# Reading a Galectin Binder, One Mutation at a Time

The target is a galectin from the fish Channa argus, a member of a family known for binding galactose-containing sugars. The binder is a minibinder of 78 residues.

Target sequence: MLKTTFRAGQTLTIGGVPTLKAEDFSVNICTDDNNIALHVNPRFQYHDDKKKVVFNSCQGGSWEQEIREGEFPFFHGTEFKIVIKFNGKDFVVTFSDGTNVVFLNRIGLEEYPFINIHGDCSITSFNIV

Starting binder sequence: MDTLVIRSDAFNIVFEYSEDDGNPTLSLSIQLYADVDEDDTETEEYIFRTPNGDVFLFNLSYEGGSLTLDIEEIEEEQ

Computed backbone of the complex, before any changes:
Amino acid sequence: MLKTTFRAGQTLTIGGVPTLKAEDFSVNICTDDNNIALHVNPRFQYHDDKKKVVFNSCQGGSWEQEIREGEFPFFHGTEFKIVIKFNGKDFVVTFSDGTNVVFLNRIGLEEYPFINIHGDCSITSFNIV
Amino acid sequence: MDTLVIRSDAFNIVFEYSEDDGNPTLSLSIQLYADVDEDDTETEEYIFRTPNGDVFLFNLSYEGGSLTLDIEEIEEEQ
Repeated sequence: MLKTTFRAGQTLTIGGVPTLKAEDFSVNICTDDNNIALHVNPRFQYHDDKKKVVFNSCQGGSWEQEIREGEFPFFHGTEFKIVIKFNGKDFVVTFSDGTNVVFLNRIGLEEYPFINIHGDCSITSFNIV
Repeated sequence: MDTLVIRSDAFNIVFEYSEDDGNPTLSLSIQLYADVDEDDTETEEYIFRTPNGDVFLFNLSYEGGSLTLDIEEIEEEQ
């Protein structure tokens, strides 16, 4: 029996289109709703944030230290790709403009069974290899 | 309430569509099961219709531990 979880060595590719009125959306790699290893959150508008991509993790229901580096390569109504390579110790998140952000696997598991994409976008493709 | 649920031995996919003040909100949740036979293959198509008349074609492919889902908005023939 082989596992089909998202595992170290695999790459997740997500294609989508932010809605015309999009405020934000997120991609989440998790064990459950309270334990999120990678939260990638493009924010067109969210409280005081405008055109920022926020990265974080959540353990035991408590959010940890945000990472806010990188560009904002998202546009309303325009297709994006988010590529997430899971290396075990970290995730390398690559956006449509070819830029990337390295985010540590703070939870430290070698596999994650739950992937959630939520918010103001249409999803056009989802691929794990 | 607009929900599509796709269940198999390899995964459980829940797609939810809602609309708040003219702004669509989507949720795609995928649970991957750990005890699936690697040799399983599956290709399926699903049609999802929203109350607003939007129609989505889901093309699902599972092969050798790889999951691919393509979602395309299509025009309804009527």

Every structure here, and every effect on binding, is a computed prediction, not a laboratory measurement.

## The site

The binder lies against two neighboring target strands, residues 114–118 and 120–129, and also reaches the target's N-terminal stretch, residues 1–6. Two binder strands do most of the work. Strand 3 (around residues 23–32) pairs backbone to backbone with target Pro113, Ile115 and Ile117. Strand 6 (around 66–71) does the same with Thr124, Phe126 and Ile128. Between and around them sit greasy target side chains, notably Ile117, Ile123 and Phe126. A binder loop at residues 33–36 meets Thr4.

Each variant below is compared with the reference, the best design so far. Its mutations are carried forward only if it is predicted to beat that reference.

## Asn23Phe/Pro24Asp

Both residues sit at the start of strand 3. In the reference, Asn23 hydrogen-bonds to target Thr19, and Pro24 only grazes that same threonine. The variant puts an aromatic ring at 23 and an acid at 24.

In the Asn23Phe/Pro24Asp variant, the binder's predicted hold on the target is about unchanged, so the reference stays. Phe23 now rests against Thr19 and Leu20, and the backbone of Asp24 hydrogen-bonds to Ser122. Probably the new ring contact roughly pays for the lost hydrogen bond.

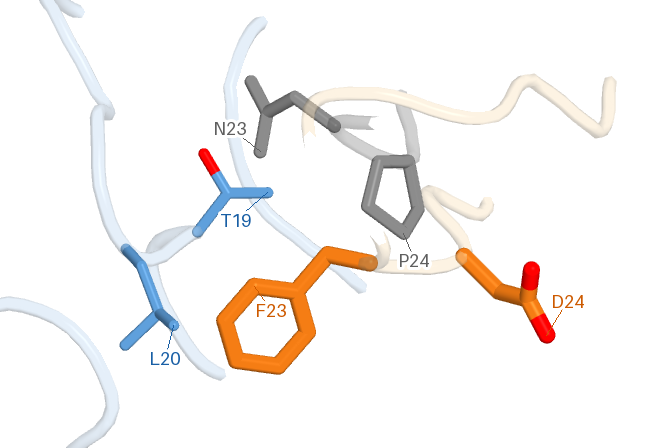
Close-up of Asn23Phe/Pro24Asp, with target residues Thr19 and Leu20; the old side chains are gray, the new ones orange and the target's residues blue. Here and below, any dashes link polar atoms that lie close in one sampled model; the description keeps to bonds found in a majority of the models.

## Asn23Phe/Asp35Gln

Here the same Asn23 mutation comes with a different partner. Asp35, in the loop after strand 3, makes only slight contact with target Met1; glutamine removes its negative charge.

I'd call Asn23Phe/Asp35Gln neutral for predicted binding, and the reference is kept. Phe23 leans on Thr19, Leu20 and Lys21, while Gln35 touches Leu2 and Thr4. Against that, Leu32 no longer packs on Phe6, and Tyr33 loses a backbone hydrogen bond to Thr4. The gains and losses plausibly offset each other.

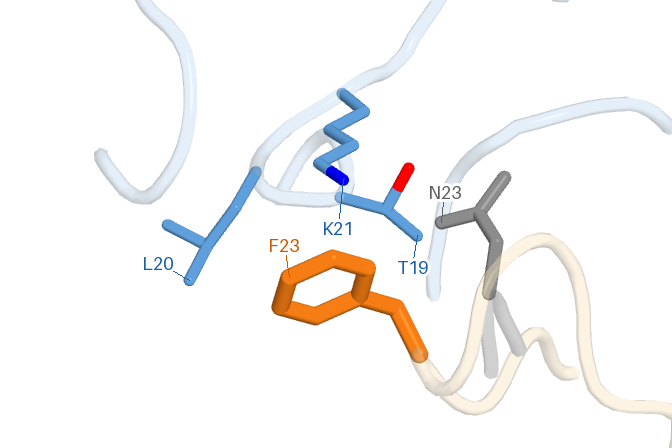
Close-up of Asn23Phe, with target residues Thr19, Leu20 and Lys21.

## Leu32Val

Leu32 closes strand 3. Its side chain packs on target Thr4, Thr5 and Phe6, and its backbone pairs with Pro113. Valine is also greasy, but shorter.

Entry for the Leu32Val variant of this binder. Verdict: impaired binder, by prediction. The reference stays. The model does not settle on a reliable placement for this variant, so there are no new contacts to read. A likely reason is size: valine may be too short to fill the space leucine occupies against the N-terminal stretch.

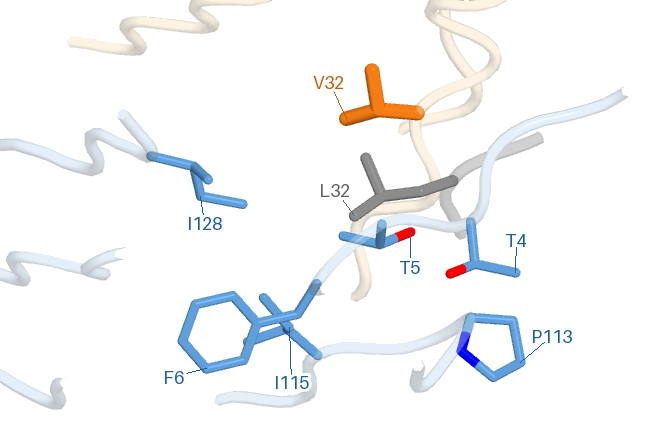
Close-up of Leu32Val, with target residues Thr4, Thr5, Phe6, Pro113, Ile115 and Ile128.

## Tyr33Phe

Tyr33 begins the loop after strand 3, and its recorded contacts are all through its backbone, to Thr4. Phenylalanine keeps the ring and drops the hydroxyl.

In the Tyr33Phe variant, the binder's hold on the target is predicted to be stronger, so Phe33 joins the reference. A backbone hydrogen bond to Thr4 remains, though the pairing is less complete than before. The hydroxyl had no target partner, so losing it may simply spare a polar group from being buried unsatisfied.

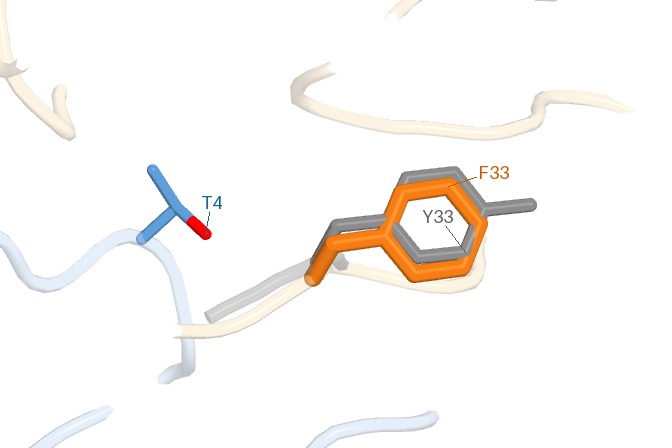
Close-up of Tyr33Phe, with target residue Thr4.

## Ser29Asp/Ser66Tyr

Ser29, mid-strand 3, lightly touches Ile115, Asn116 and His118. Ser66, at the start of strand 6, lightly touches Ile128 and Val129. One becomes an acid, the other a large aromatic.

I'd call Ser29Asp/Ser66Tyr neutral for binding the target, as far as the prediction goes, and neither mutation is kept. Asp29 packs on Asn116 and Tyr66 on Val129. Nearby, Asn23 trades its packing on Thr19 for a hydrogen bond to Asp120, Leu26 gains contacts with Gly119 and Cys121, and Leu28 loses Phe126. The added contacts may be balanced by that loss in the greasy center.

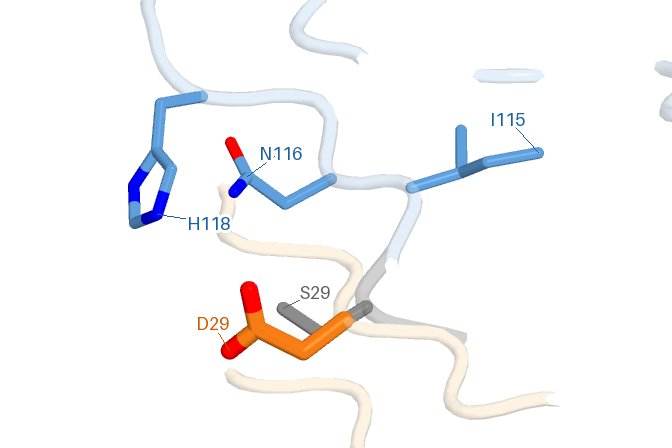
Close-up of Ser29Asp, with target residues Ile115, Asn116 and His118.

## Ala34Leu

Ala34 sits in the loop, brushing target Thr4 and Thr5. Leucine is much bulkier and equally nonpolar.

Entry for the Ala34Leu variant of this binder. Verdict: impaired binder, in the model's estimate. Ala34 stays. Leu34 does pack on Lys3 and Thr5, and Asn23 and Thr25 each gain a hydrogen bond to Asp120, but Leu28 loses its packing on Phe126. The extra bulk may crowd a place that suits a small residue; the contact at 34 alone would not have suggested a loss.

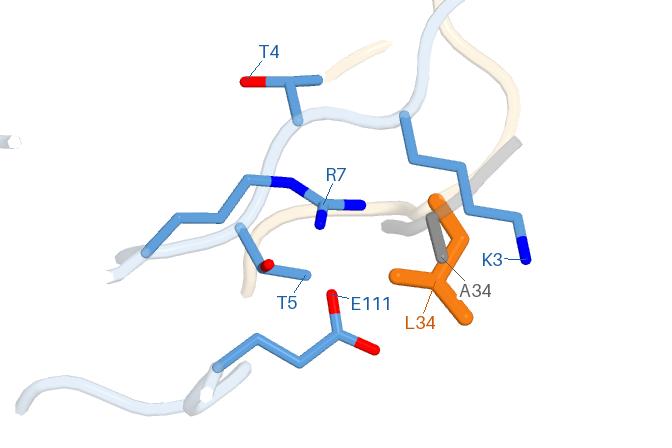
Close-up of Ala34Leu, with target residues Lys3, Thr4, Thr5, Arg7 and Glu111.

## Ile30Val

Ile30 lies in strand 3, its backbone paired with Ile115 and its side chain on Phe126. Valine has the same branched shape, one carbon smaller.

In the Ile30Val variant, the binder's hold on the target is predicted to be stronger, and Val30 is carried forward. Val30 keeps both the pairing and the packing. Elsewhere, Val36 now pairs with Leu2 through the backbone, and Leu67 packs on Phe126. Perhaps the smaller side chain lets its neighbors settle more closely.

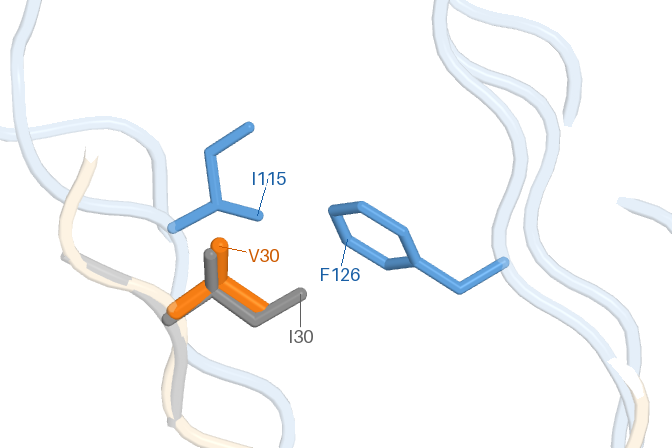
Close-up of Ile30Val, with target residues Ile115 and Phe126.

## Thr68Asn

Thr68, in strand 6, hydrogen-bonds to target Asn127. Asparagine replaces its hydroxyl with an amide.

I'd call Thr68Asn a winner for predicted binding, and Asn68 enters the reference. The hydrogen bond to Asn127 is still there, with no other change in contacts. An amide has more hydrogen-bonding capacity than a hydroxyl, which may suit a partner that is itself an amide.

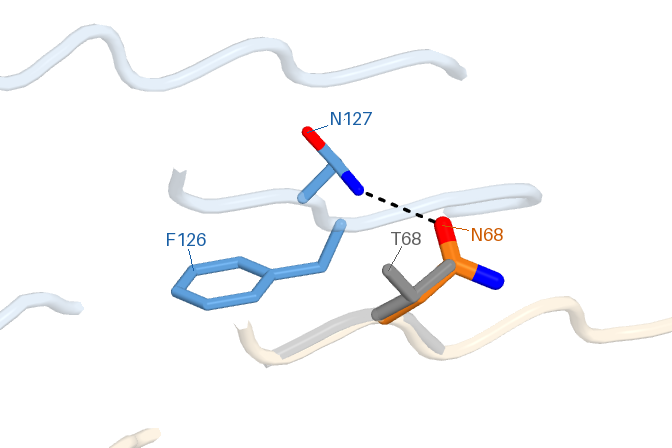
Close-up of Thr68Asn, with target residues Phe126 and Asn127.

## Leu69Lys

Leu69 is the next residue along strand 6. Its backbone pairs with Phe126. Lysine brings a long, positively charged side chain in place of a greasy one.

Entry for the Leu69Lys variant of this binder. Verdict: badly impaired binder, by prediction. Leu69 is retained. No trustworthy pose emerges, so the new contacts are unknown. The likely problem is a charge placed in a largely nonpolar neighborhood.

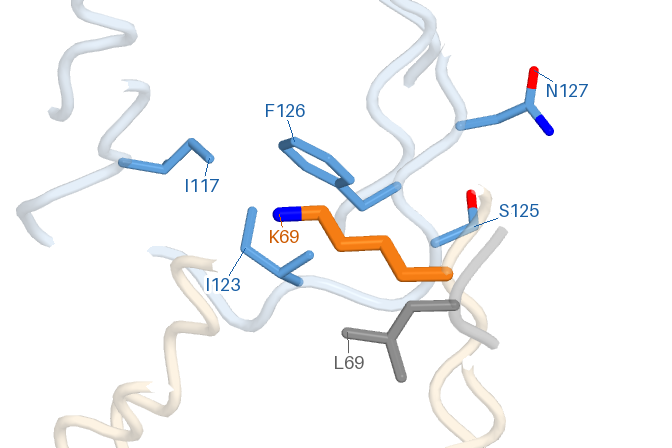
Close-up of Leu69Lys, with target residues Ile117, Ile123, Ser125, Phe126 and Asn127.

## Leu28Asn

Leu28 sits in the middle of strand 3. Its backbone pairs with Ile117, and its side chain packs on Ile117, Ile123 and Phe126. Asparagine is smaller and polar.

In the Leu28Asn variant, the binder's hold on the target is predicted to be far weaker, so the reference is unchanged. Again the model offers no dependable pose. A polar amide probably cannot replace leucine among three greasy target residues.

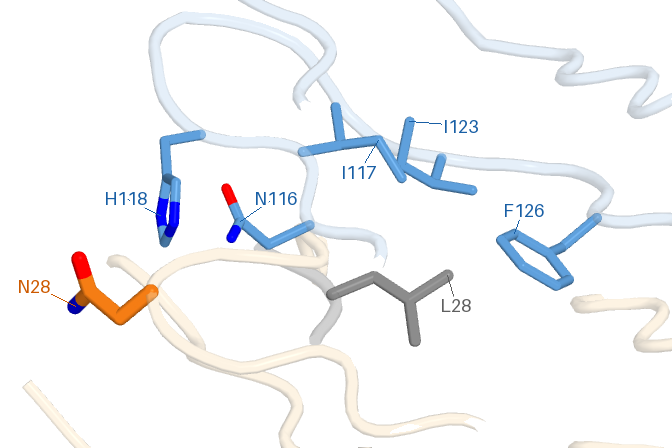
Close-up of Leu28Asn, with target residues Asn116, Ile117, His118, Ile123 and Phe126.

## Leu28Met/Phe33Leu/Ile71Met

This variant changes three nonpolar residues to other nonpolar ones. Leu28 has the contacts just described. Phe33 meets Thr4 through its backbone. Ile71, in strand 6, packs on Ile123 and Thr124 and pairs with Thr124.

I'd call Leu28Met/Phe33Leu/Ile71Met a clear loser for binding the target, on the model's evidence, and none of the three is kept. Met28 loses Ile123, Met71 loses its packing on Thr124, and Leu33 keeps only part of its backbone bonding to Thr4. Poorer shape fit is a fair guess, but the trio cannot say which change matters most.

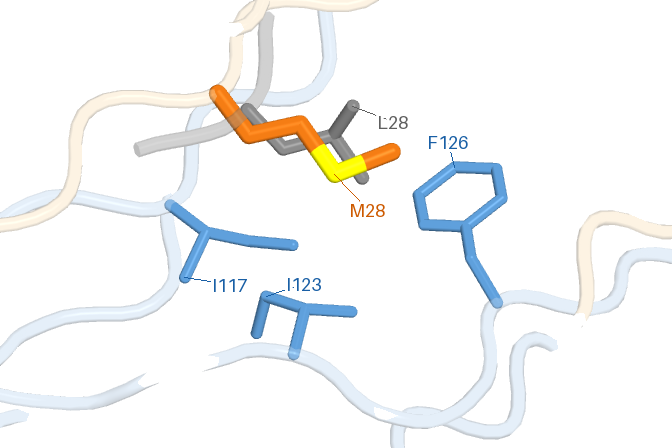
Close-up of Leu28Met, with target residues Ile117, Ile123 and Phe126.

## Leu26Arg

Leu26, earlier in strand 3, pairs with target Cys121 through its backbone and packs on Ser122. Arginine is longer and charged.

Entry for the Leu26Arg variant of this binder. Verdict: roughly equivalent binder, by prediction; Leu26 stays. Arg26 still packs on Ser122 and adds a hydrogen bond to it, while its backbone pairing moves to Gly119. Thr25 loses its packing on Asp120. With a polar serine as its neighbor, a polar side chain is plausibly tolerated here.

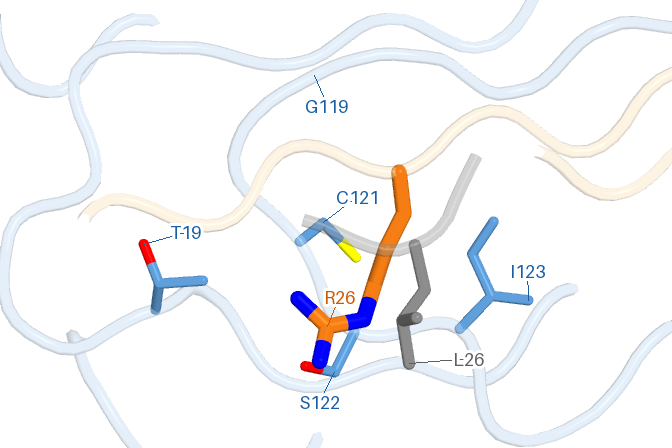
Close-up of Leu26Arg, with target residues Thr19, Gly119, Cys121, Ser122 and Ile123.

## Ser27Asp

Ser27, between Leu26 and Leu28, only lightly touches Ile117 and His118. Aspartate is larger and negatively charged.

In the Ser27Asp variant, the binder's predicted hold on the target is about unchanged, and the serine is kept. The Asp27 side chain packs on His118 and hydrogen-bonds to the backbone of Gly119. Those contacts look helpful, yet they bring no predicted gain, and the contacts don't show why.

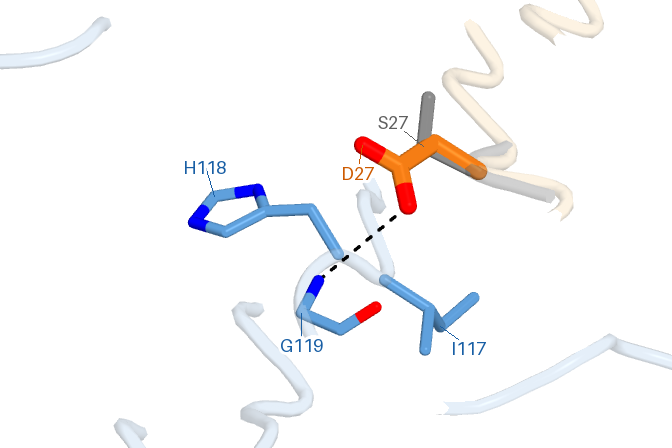
Close-up of Ser27Asp, with target residues Ile117, His118 and Gly119.

## Asp20Glu/Thr25Lys

Asp20, in strand 2, has no steady target contact; glutamate keeps its charge. Thr25, in strand 3, packs on Gly119 and Asp120, and lysine gives it a long, positive side chain.

I'd call Asp20Glu/Thr25Lys a winner for binding the target, as predicted, and both mutations are carried forward. Lys25 forms a salt bridge with Asp120, while Glu20 still touches nothing on the target. Opposite charges meeting at 25 are the likeliest source of the gain, though the two changes were not separated.

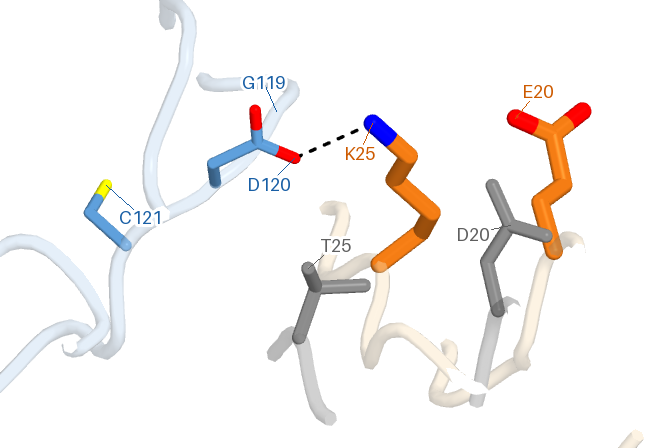
Close-up of Thr25Lys and Asp20Glu, with target residues Gly119, Asp120 and Cys121.

## Arg7Glu/Asp40Val/Asn59Ser

These residues sit in strand 1, a loop and strand 5, and none has a steady target contact. The variant reverses one charge, removes another and shortens a polar side chain.

Entry for the Arg7Glu/Asp40Val/Asn59Ser variant of this binder. Verdict: improved binder, by prediction, so all three join the reference. The new residues don't reach the target either, and Ala10 even loses a backbone hydrogen bond to Thr4. The contacts don't explain the gain, and it cannot be assigned to any one of the three.

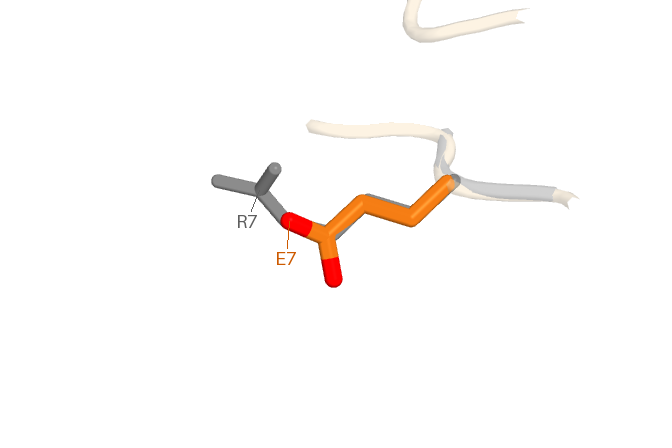
Close-up of Arg7Glu, where no target residue is close enough to be drawn.

## Lys25Glu/Ser29Phe/Leu69Arg

Lys25 holds the salt bridge to Asp120, Ser29 hydrogen-bonds to Asn116, and Leu69 pairs with Phe126. The variant reverses the charge at 25, puts a bulky ring at 29 and a positive charge at 69.

In the Lys25Glu/Ser29Phe/Leu69Arg variant, the binder's hold on the target is predicted to be far weaker, and none of the three is adopted. The model finds no convincing pose. Glu25 would face Asp120 with like charge, and Leu69Lys alone was already predicted to be very costly, so both are suspects, but the shares remain unknown.

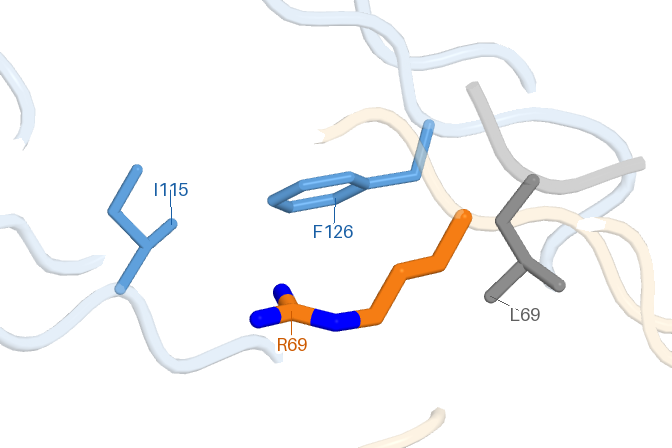
Close-up of Leu69Arg, with target residues Ile115 and Phe126.

## Leu67Arg

Leu67, in strand 6, packs on Phe126 and pairs with Ile128. Arginine swaps a greasy side chain for a long, charged one.

I'd call Leu67Arg a heavy loser for predicted binding, and Leu67 stays. The pairing with Ile128 survives, and the Arg67 backbone also hydrogen-bonds to Asn127, but the packing on Phe126 is gone. Asp35 and Val36 lose their backbone pairing with Leu2 as well. A charged chain is probably a poor substitute beside an aromatic ring.

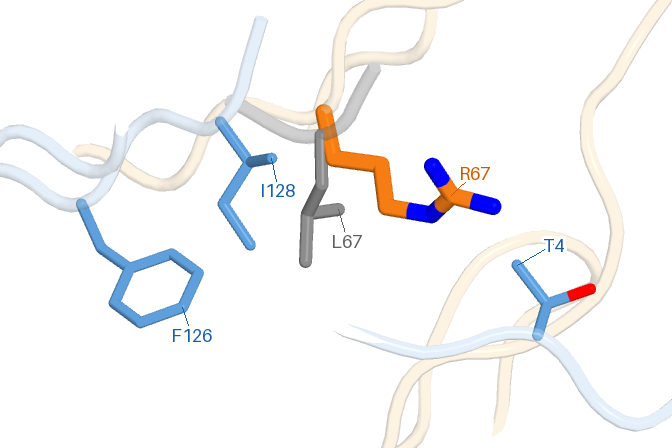
Close-up of Leu67Arg, with target residues Thr4, Phe126 and Ile128.

## The best design

The overall best is the reference that came out of Arg7Glu/Asp40Val/Asn59Ser. It also carries Tyr33Phe, Ile30Val, Thr68Asn and Asp20Glu/Thr25Lys, and is predicted to bind far better than the starting design.

Best binder sequence: MDTLVIESDAFNIVFEYSEEDGNPKLSLSVQLFADVDEDVTETEEYIFRTPNGDVFLFSLSYEGGSLNLDIEEIEEEQ

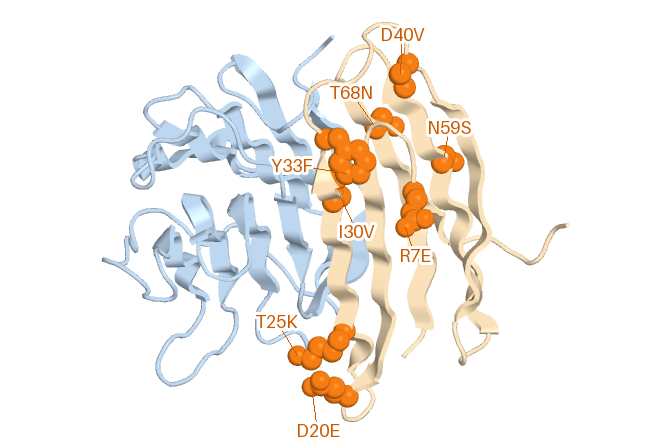
The whole complex, target in pale blue and binder in pale orange, with the side chains that differ from the start shown as orange spheres.

## What this target wants from a binder

The predictions favor two binder strands paired with the target's backbone, with nonpolar side chains over Ile117, Ile123 and Phe126. Positions 28, 67 and 69 should stay leucine: a polar or charged replacement at any of them is predicted to be very costly. Position 30 prefers valine to isoleucine, while 32 prefers leucine to valine, so the right size depends on the position.

In the loop, phenylalanine is favored over tyrosine at 33, and 34 is better small. Polar groups pay where they have a partner: asparagine at 68 facing Asn127, and probably lysine at 25 facing Asp120. Positions 26 and 27 tolerate a charge without gaining from it, and phenylalanine at 23 brought no gain in either pairing.

What to avoid is charge or polarity in the greasy center, and extra bulk at 34. Methionine at 28 and 71 and phenylalanine at 29 appeared only in combinations that fared badly, so the case against each is suggestive, not settled.